# Nanobody substitutions at the interface with an ABM domain-containing protein

The target is an ABM domain-containing protein.

Target sequence: MIAVIVKFQVKDEVKKQLANVDVARKHIQKVVEGCRNIPGLREKFFIMDPETYAQGAMLIWESREQFEEYMKSEEYQETVLDICEGDPSVEVYVHTANLIDGVLI

Starting nanobody sequence: QVQLVESGGGLVQAGGSLRLSCAASGSTISTYTAGWYRQAPGKERELVAAISSDGSTNYADSVKGRFTISRDNAKNTVYLQMNSLKPEDTAVYYCNFIRFDGKYVYFPYGDYWGKGTPVTVSS

Predicted complex (target, then binder):
Amino acid sequence: MIAVIVKFQVKDEVKKQLANVDVARKHIQKVVEGCRNIPGLREKFFIMDPETYAQGAMLIWESREQFEEYMKSEEYQETVLDICEGDPSVEVYVHTANLIDGVLI
Amino acid sequence: QVQLVESGGGLVQAGGSLRLSCAASGSTISTYTAGWYRQAPGKERELVAAISSDGSTNYADSVKGRFTISRDNAKNTVYLQMNSLKPEDTAVYYCNFIRFDGKYVYFPYGDYWGKGTPVTVSS
Repeated sequence: MIAVIVKFQVKDEVKKQLANVDVARKHIQKVVEGCRNIPGLREKFFIMDPETYAQGAMLIWESREQFEEYMKSEEYQETVLDICEGDPSVEVYVHTANLIDGVLI
Repeated sequence: QVQLVESGGGLVQAGGSLRLSCAASGSTISTYTAGWYRQAPGKERELVAAISSDGSTNYADSVKGRFTISRDNAKNTVYLQMNSLKPEDTAVYYCNFIRFDGKYVYFPYGDYWGKGTPVTVSS
């Protein structure tokens, strides 16, 4: 399994649209629904920098190949590439273990 | 968890007024954005009015000048004053509280919906 950190700054025009709560809710609902059907995605932790409002996720994937297919998908295009200022930051690591509530998994 | 109870719906003649109330229990919601949504039969749920934690308001174009949203944080309650009601305002009205700071939505945690209160405006 691999761990991935994706981070990006959102385009100014997109930030203006997301300042409306209804637009913002519909956007995140679409992102969440898109994640339910991604092959090999095990866990997704939505993250945001409270100082810069850079958005992103920490993701756990079954394989690197499945993550690479995801980066080619419409979901990645629409939820990351289309809205990001410049290029997203993508970091890939080997996921070695989880400790959940004091239990090594 | 937050539980929401709407009240104040009913049948009213066109040109009349209603005041909807939504009381929240289970947690303090003063930092949440509160809103009223409505859904007419066969239509999608739409935003009617929202009020942020700082008191800033947002209205659908179809209700501007007729509806007023307000909140009482001491009572954990949001209100919708509906004046000059039209038959087109007939819908089920839902209150919502969402954790939203004006820039980002902290979904799915902190997005709470009421069960709805029906409003019928007769011609």

All structures and outcomes described here are computed predictions, and none has been checked by experiment.

## F100Y + Y104R

With F100Y + Y104R in CDR3, predicted binding is weaker than for the starting nanobody, which remains the working design. Originally, binder Phe100 rests against target Ala19, Asn20, Val21 and Ala24, while binder Tyr104 meets target Met48, Tyr53 and Gln55. Once the first ring gains a hydroxyl and the second gives way to a flexible, charged chain, the binder cannot be placed reliably. Either substitution could be responsible.

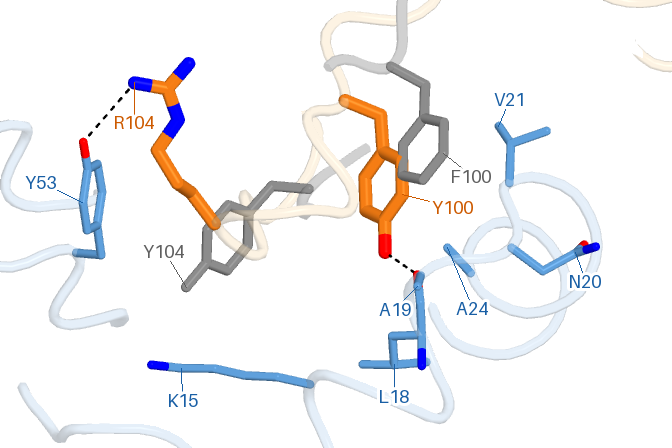
F100Y + Y104R near target Lys15, Leu18, Val21, Ala24 and Tyr53, with old side chains gray, new ones orange and target residues blue. Throughout, dashed lines are the polar contacts of just the one model drawn; the discussion ignores those that don't recur across predictions.

## Y104F + D111N

The Y104F + D111N design scores below the working design and is set aside. It removes the hydroxyl of binder Tyr104 and the charge of binder Asp111, which forms a salt bridge with target Arg25. Losing that charge pair is a plausible cost, but the substitutions are not separated and the new pose is uncertain.

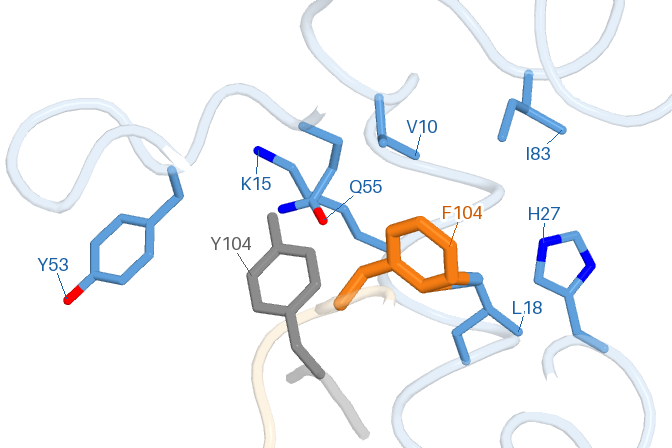
Y104F among target Val10, Leu18, His27, Tyr53, Gln55 and Ile83.

## K103S

K103S is predicted to diminish binding and is not kept. Binder Lys103, in CDR3, lies against target Tyr53. Serine may be too short to give that ring a comparable surface, though no dependable pose is available to confirm this.

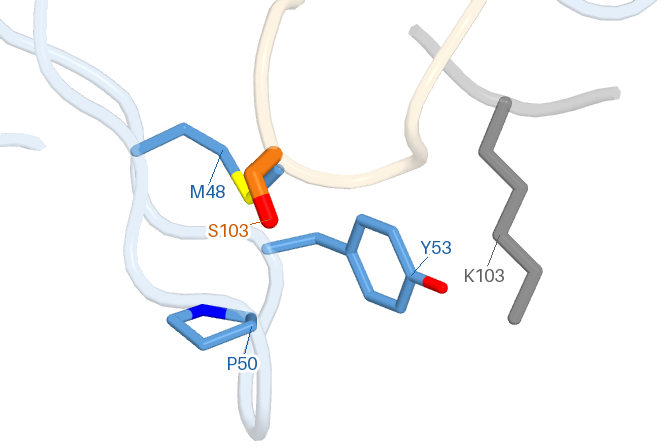
K103S laid onto the earlier design's pose, near target Met48, Pro50 and Tyr53.

## T33Y + Y106I

T33Y + Y106I is predicted to boost binding and becomes the working design. In CDR1, binder Thr33 only grazes target Val21, whereas Tyr33 lies against it, and binder Ile98 now joins in. In CDR3, the change from Tyr106 to Ile106 trades contact with target Met48 for Leu18 and Gln55. Better burial of the nonpolar Val21 may contribute, although either substitution could supply the gain.

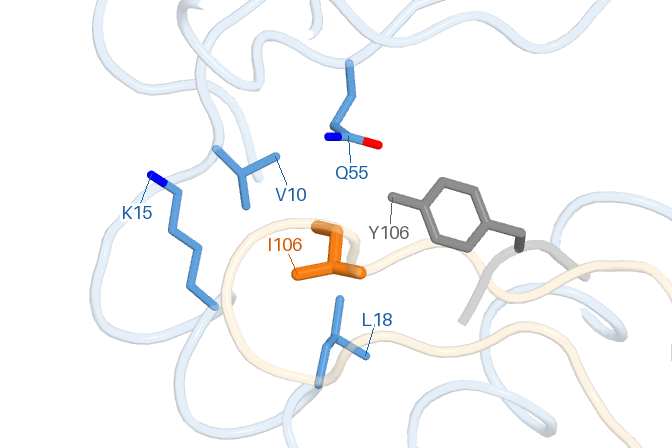
Y106I near target Val10, Lys15, Leu18 and Gln55, with the old binder laid onto the new pose.

## V105L + F107L

Predicted binding is stronger with V105L + F107L, and both CDR3 substitutions are carried forward. Binder Phe107 only brushes target Ile28, while Leu107 settles against Ile28 and Phe46, suggesting a better fit to this hydrophobic patch. Binder Val105 has marginal contact with target Met48, and Leu105 finds no consistent partner. Elsewhere, binder Tyr104 gains a backbone hydrogen bond to target Gln55, and binder Asp111 adds packing against target Arg25.

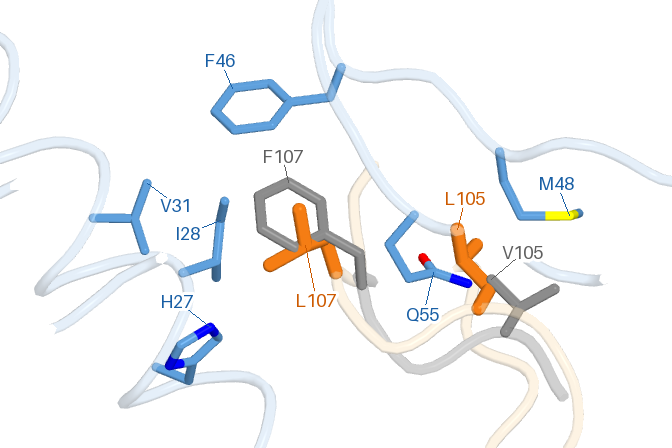
V105L + F107L with target His27, Ile28, Val31, Phe46, Met48 and Gln55.

## Y109M + G110E

The Y109M + G110E design is predicted to bind better and takes over as the working design. Neither original CDR3 residue holds a lasting contact, nor does Glu110, but binder Met109 lays its flexible, nonpolar chain against target Arg25 and Ile28.

The pose also shifts. The backbone hydrogen bond to target Gln55 passes from binder Tyr104 to Lys103, and Tyr104 leaves target Tyr53 for Met48. Binder Leu105 reaches target Phe8, while binder Phe100 loses target Asn20. The gain may reflect this rearrangement as much as the methionine's own contacts.

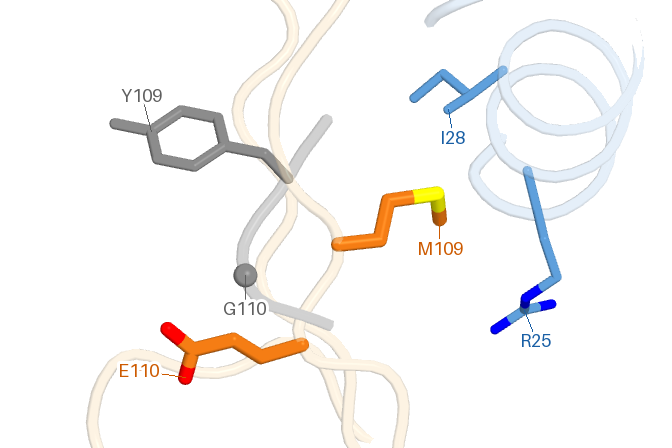
Y109M + G110E with target Arg25 and Ile28.

## F100Y + L105Q

F100Y + L105Q scores far below the working design and is dropped. Binder Leu105 sits among target Phe8, His27, Gln55 and Ile83, with a backbone hydrogen bond to Gln55; Gln105 merely skims target Met48 and Gln55. The pose moves, costing binder Lys103 its hydrogen bond and taking binder Ile106 from target Ile28 and Val31 to Leu18 and Gln55.

Binder Tyr100 stays on target Val21 and Ala24 and hydrogen-bonds to the Leu18 backbone, and binder Tyr37 gains a hydrogen bond to target Arg25. These additions do not compensate, perhaps because a polar amide suits leucine's largely hydrophobic site so poorly.

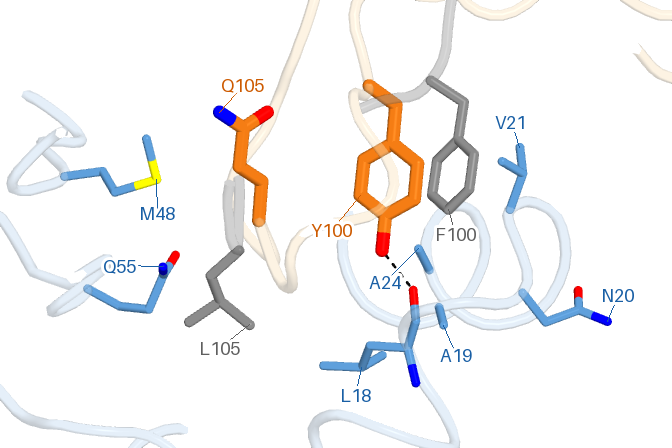
F100Y + L105Q near target Leu18, Val21, Ala24, Met48 and Gln55.

## Y33P

Y33P is predicted to be very harmful, so the working design keeps Tyr33. Proline removes the ring that covers target Val21, and no reliable pose remains. Because proline also restricts the backbone, distortion around CDR1 may add to the cost.

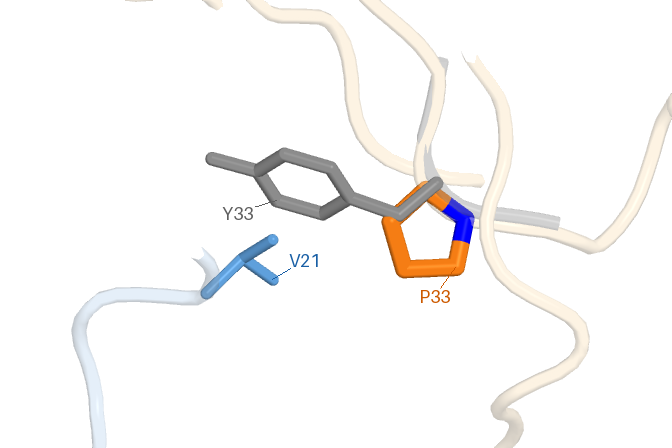
Y33P laid onto the earlier design's pose, beside target Val21.

## F100S + Y104I

Predicted binding is much weaker with F100S + Y104I, and neither is retained. The binder gives up the Phe100 ring on target Ala19, Val21 and Ala24 and the Tyr104 ring on target Met48. Lost packing surface is a likely cause, but the new complex is too uncertain to show which loss matters more.

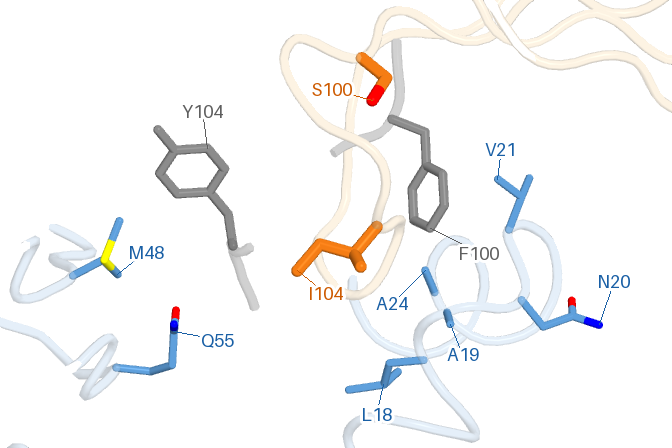
F100S + Y104I laid onto the earlier design's pose, near target Ala19, Val21, Ala24, Met48 and Gln55.

## N96D + K103R + I106F + L107I

The N96D + K103R + I106F + L107I design is predicted to bind far worse and is discarded. Binder Asn96 hydrogen-bonds to target Arg25, but Asp96 makes no lasting contact despite its complementary charge. Binder framework residue Tyr37 also loses its hydrogen bond and packing with target Asp22.

Other contacts hold or grow. Binder Arg103 keeps the backbone bond to target Gln55 and adds Tyr53, while binder Phe106 adds target His27 to Ile28, Val31 and Phe46. Binder Ile107, like leucine, grazes target Ile28, and binder Met109 gains target Val21 and Ala24. The polar losses may outweigh the extra packing, though no substitution can be singled out.

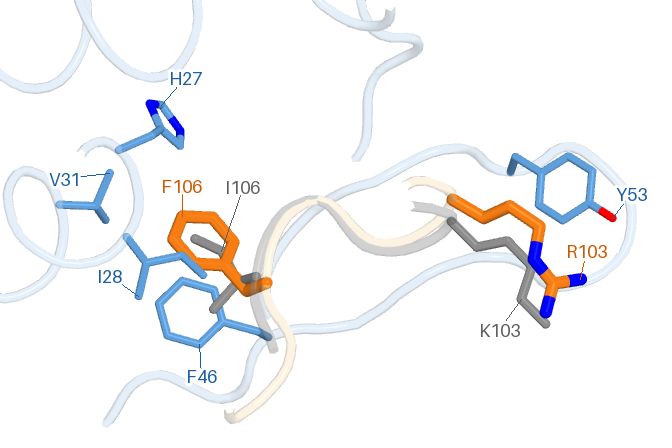
K103R + I106F with target His27, Ile28, Val31, Phe46 and Tyr53.

## I98T + F100Y + K103R + L107V

I98T + F100Y + K103R + L107V scores above the working design and replaces it. Binder Thr98 preserves isoleucine's contact with target Val21 and adds a hydrogen bond to Arg25, as suits a side chain bearing both a methyl and a hydroxyl. Binder Tyr100 covers target Val21 and Ala24 but no longer Ala19, and binder Met109 gains Ala24.

Binder Arg103 maintains the backbone bond to target Gln55, and binder Val107 remains at the edge of target Ile28. The new hydrogen bond is a plausible source of the gain, but its effect is not isolated.

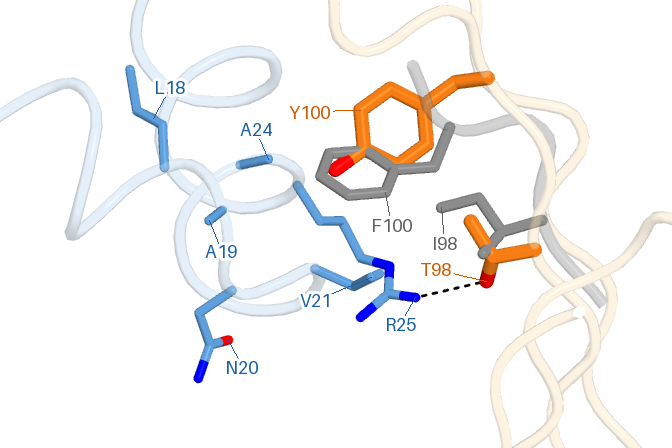
I98T + F100Y near target Leu18, Ala19, Val21, Ala24 and Arg25.

## D111E

D111E is predicted to be harmless but brings no clear gain, so the working design retains Asp111. Both acids lie against target Arg25 and form a salt bridge with it, suggesting that the site tolerates extra length when the charge is preserved.

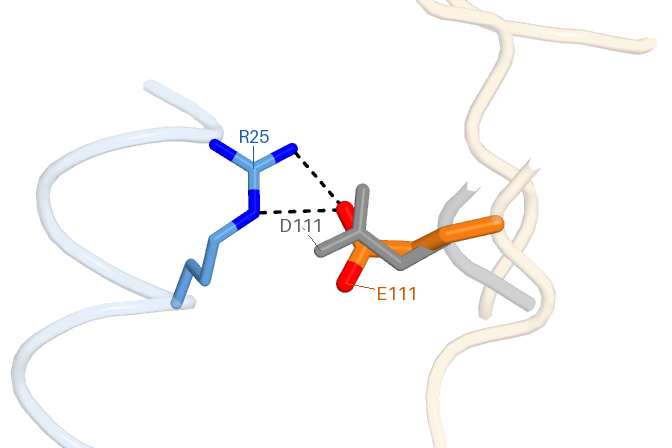
D111E beside target Arg25.

## Y100F + Y104W

Y100F + Y104W is predicted to diminish binding and is not adopted. Binder residue 100 still meets target Val21 and Ala24, and binder residue 104 still meets target Met48. These unchanged contacts do not explain the decline.

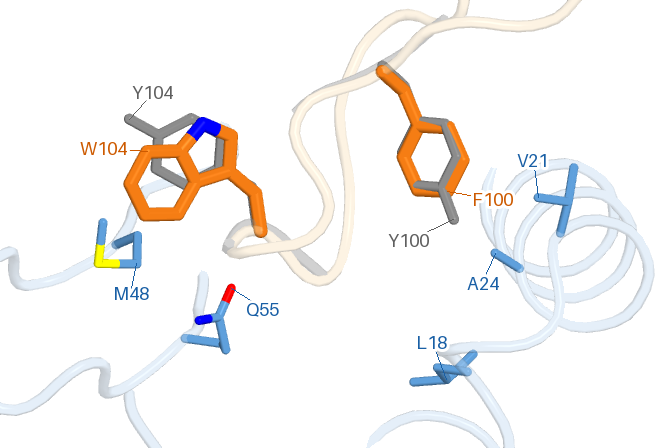
Y100F + Y104W with target Leu18, Val21, Ala24, Met48 and Gln55.

## Y33T + Y100G + L105P + D111E

With Y33T + Y100G + L105P + D111E, predicted binding is far weaker, and the working design stands. The binder loses the rings around target Val21 and the leucine against target Phe8, His27 and Gln55, and cannot be positioned reliably. Proline also lacks an amide hydrogen, which could disrupt the backbone bond to Gln55. Since D111E alone is neutral, the cause probably lies among the other substitutions.

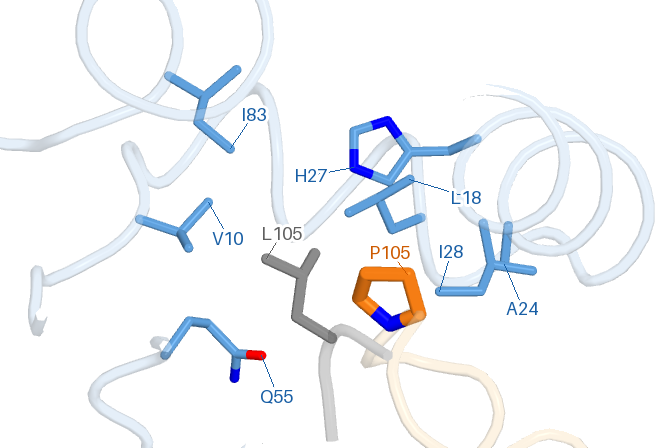
L105P among target Val10, Leu18, His27, Ile28, Gln55 and Ile83.

## T98S + Y100K

The T98S + Y100K design scores far below the working design and is rejected. Binder Ser98 retains a hydroxyl that could reach target Arg25 but lacks threonine's methyl, while binder Lys100 puts a charged chain where a ring covers target Val21 and Ala24. Both could erode the nonpolar cover of Val21, although no trustworthy pose shows this.

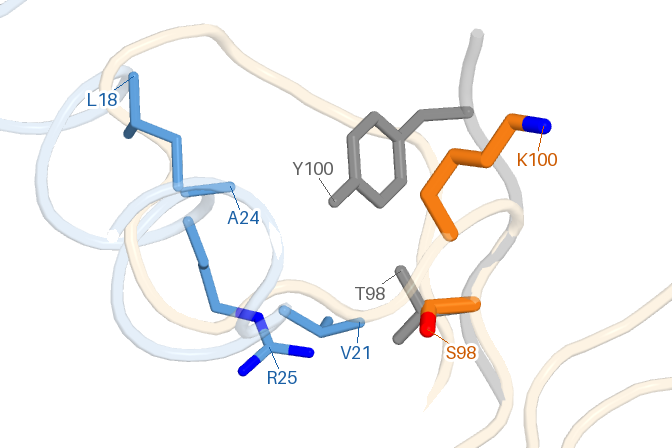
T98S + Y100K laid onto the earlier design's pose, near target Leu18, Val21, Ala24 and Arg25.

## S52N

S52N is predicted to be helpful and enters the working design. Neither serine nor asparagine at this binder CDR2 position touches the target consistently, so the contacts leave the gain unexplained.

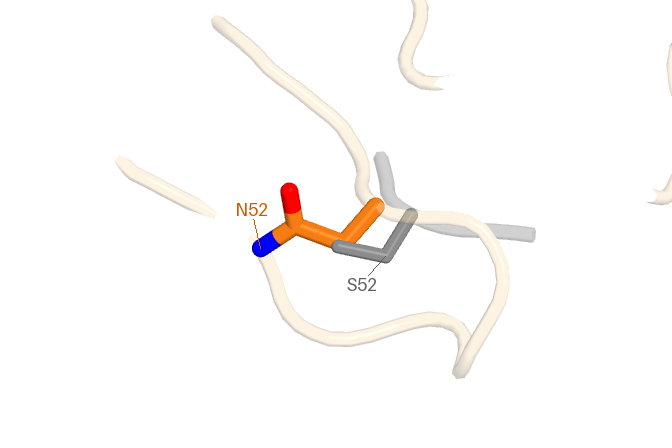
S52N, with no target residue close enough to be drawn.

## L105D

L105D is predicted to diminish binding sharply and is not kept. Binder Leu105 engages target Phe8, His27 and Gln55, whereas Asp105 meets only Met48. Binder residues 103 and 105 both lose their backbone bonds to Gln55. Binder Tyr104 bonds there instead and moves from target Met48 to Tyr53, while binder Tyr100 leaves target Val21 for Ile28. The cost of burying a carboxylate probably displaces the loop, consistent with the design containing Gln105.

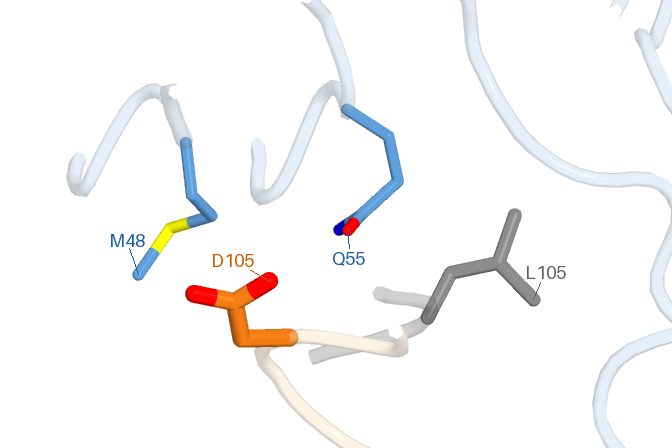
L105D near target Met48 and Gln55, with the old binder laid onto the new pose.

## Y100G

The Y100G design is predicted to bind much worse, so Tyr100 stays. Glycine preserves none of the ring's contact with target Val21 and Ala24, and binder Met109 also loses Ala24. This lone substitution suggests that the ring supports both the interface and its neighbors, although glycine's flexibility may also matter.

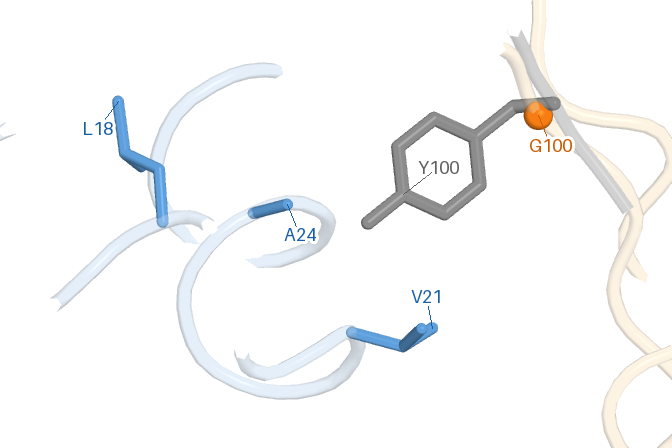
Y100G with target Leu18, Val21 and Ala24.

## The final design and what the target favors

The best design overall is the one completed by S52N, and its predicted binding is far stronger than that of the start, with a confidently modelled interface. It carries T33Y + S52N + I98T + F100Y + K103R + V105L + Y106I + F107V + Y109M + G110E.

Final nanobody sequence: QVQLVESGGGLVQAGGSLRLSCAASGSTISTYYAGWYRQAPGKERELVAAINSDGSTNYADSVKGRFTISRDNAKNTVYLQMNSLKPEDTAVYYCNFTRYDGRYLIVPMEDYWGKGTPVTVSS

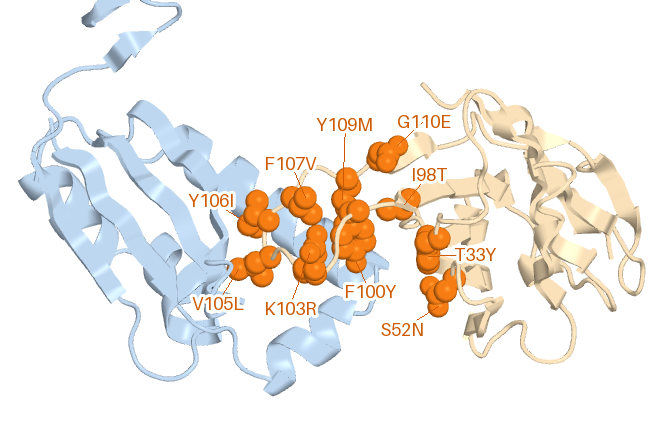
The final complex, with the target pale blue, the binder pale orange and side chains that differ from the start as orange spheres.

The predictions favor a largely hydrophobic interface carried by CDR3. Aromatic rings at binder positions 33 and 100 cover the target's helical surface around Val21. Binder position 105 favors a nonpolar chain such as leucine against target Phe8 and His27, with backbone hydrogen bonds from positions 103 and 105 to target Gln55. Binder Ile106 and Met109 extend the packing around target Ile28, and binder Tyr104 covers target Met48, while position 107 is peripheral and accepts a small valine.

The favored polar contacts center on target Arg25, which pairs with an acid at binder position 111 and with neutral hydrogen-bonding groups on binder Asn96 and Thr98. Binder Tyr37 engages target Asp22. The predictions argue against charge at binder position 105, glycine at 100, proline at 33 and serine at 103. Less directly, combined substitutions caution against glutamine or proline at 105, serine or lysine at 100, and giving up polar contacts to target Arg25 and Asp22 for extra packing.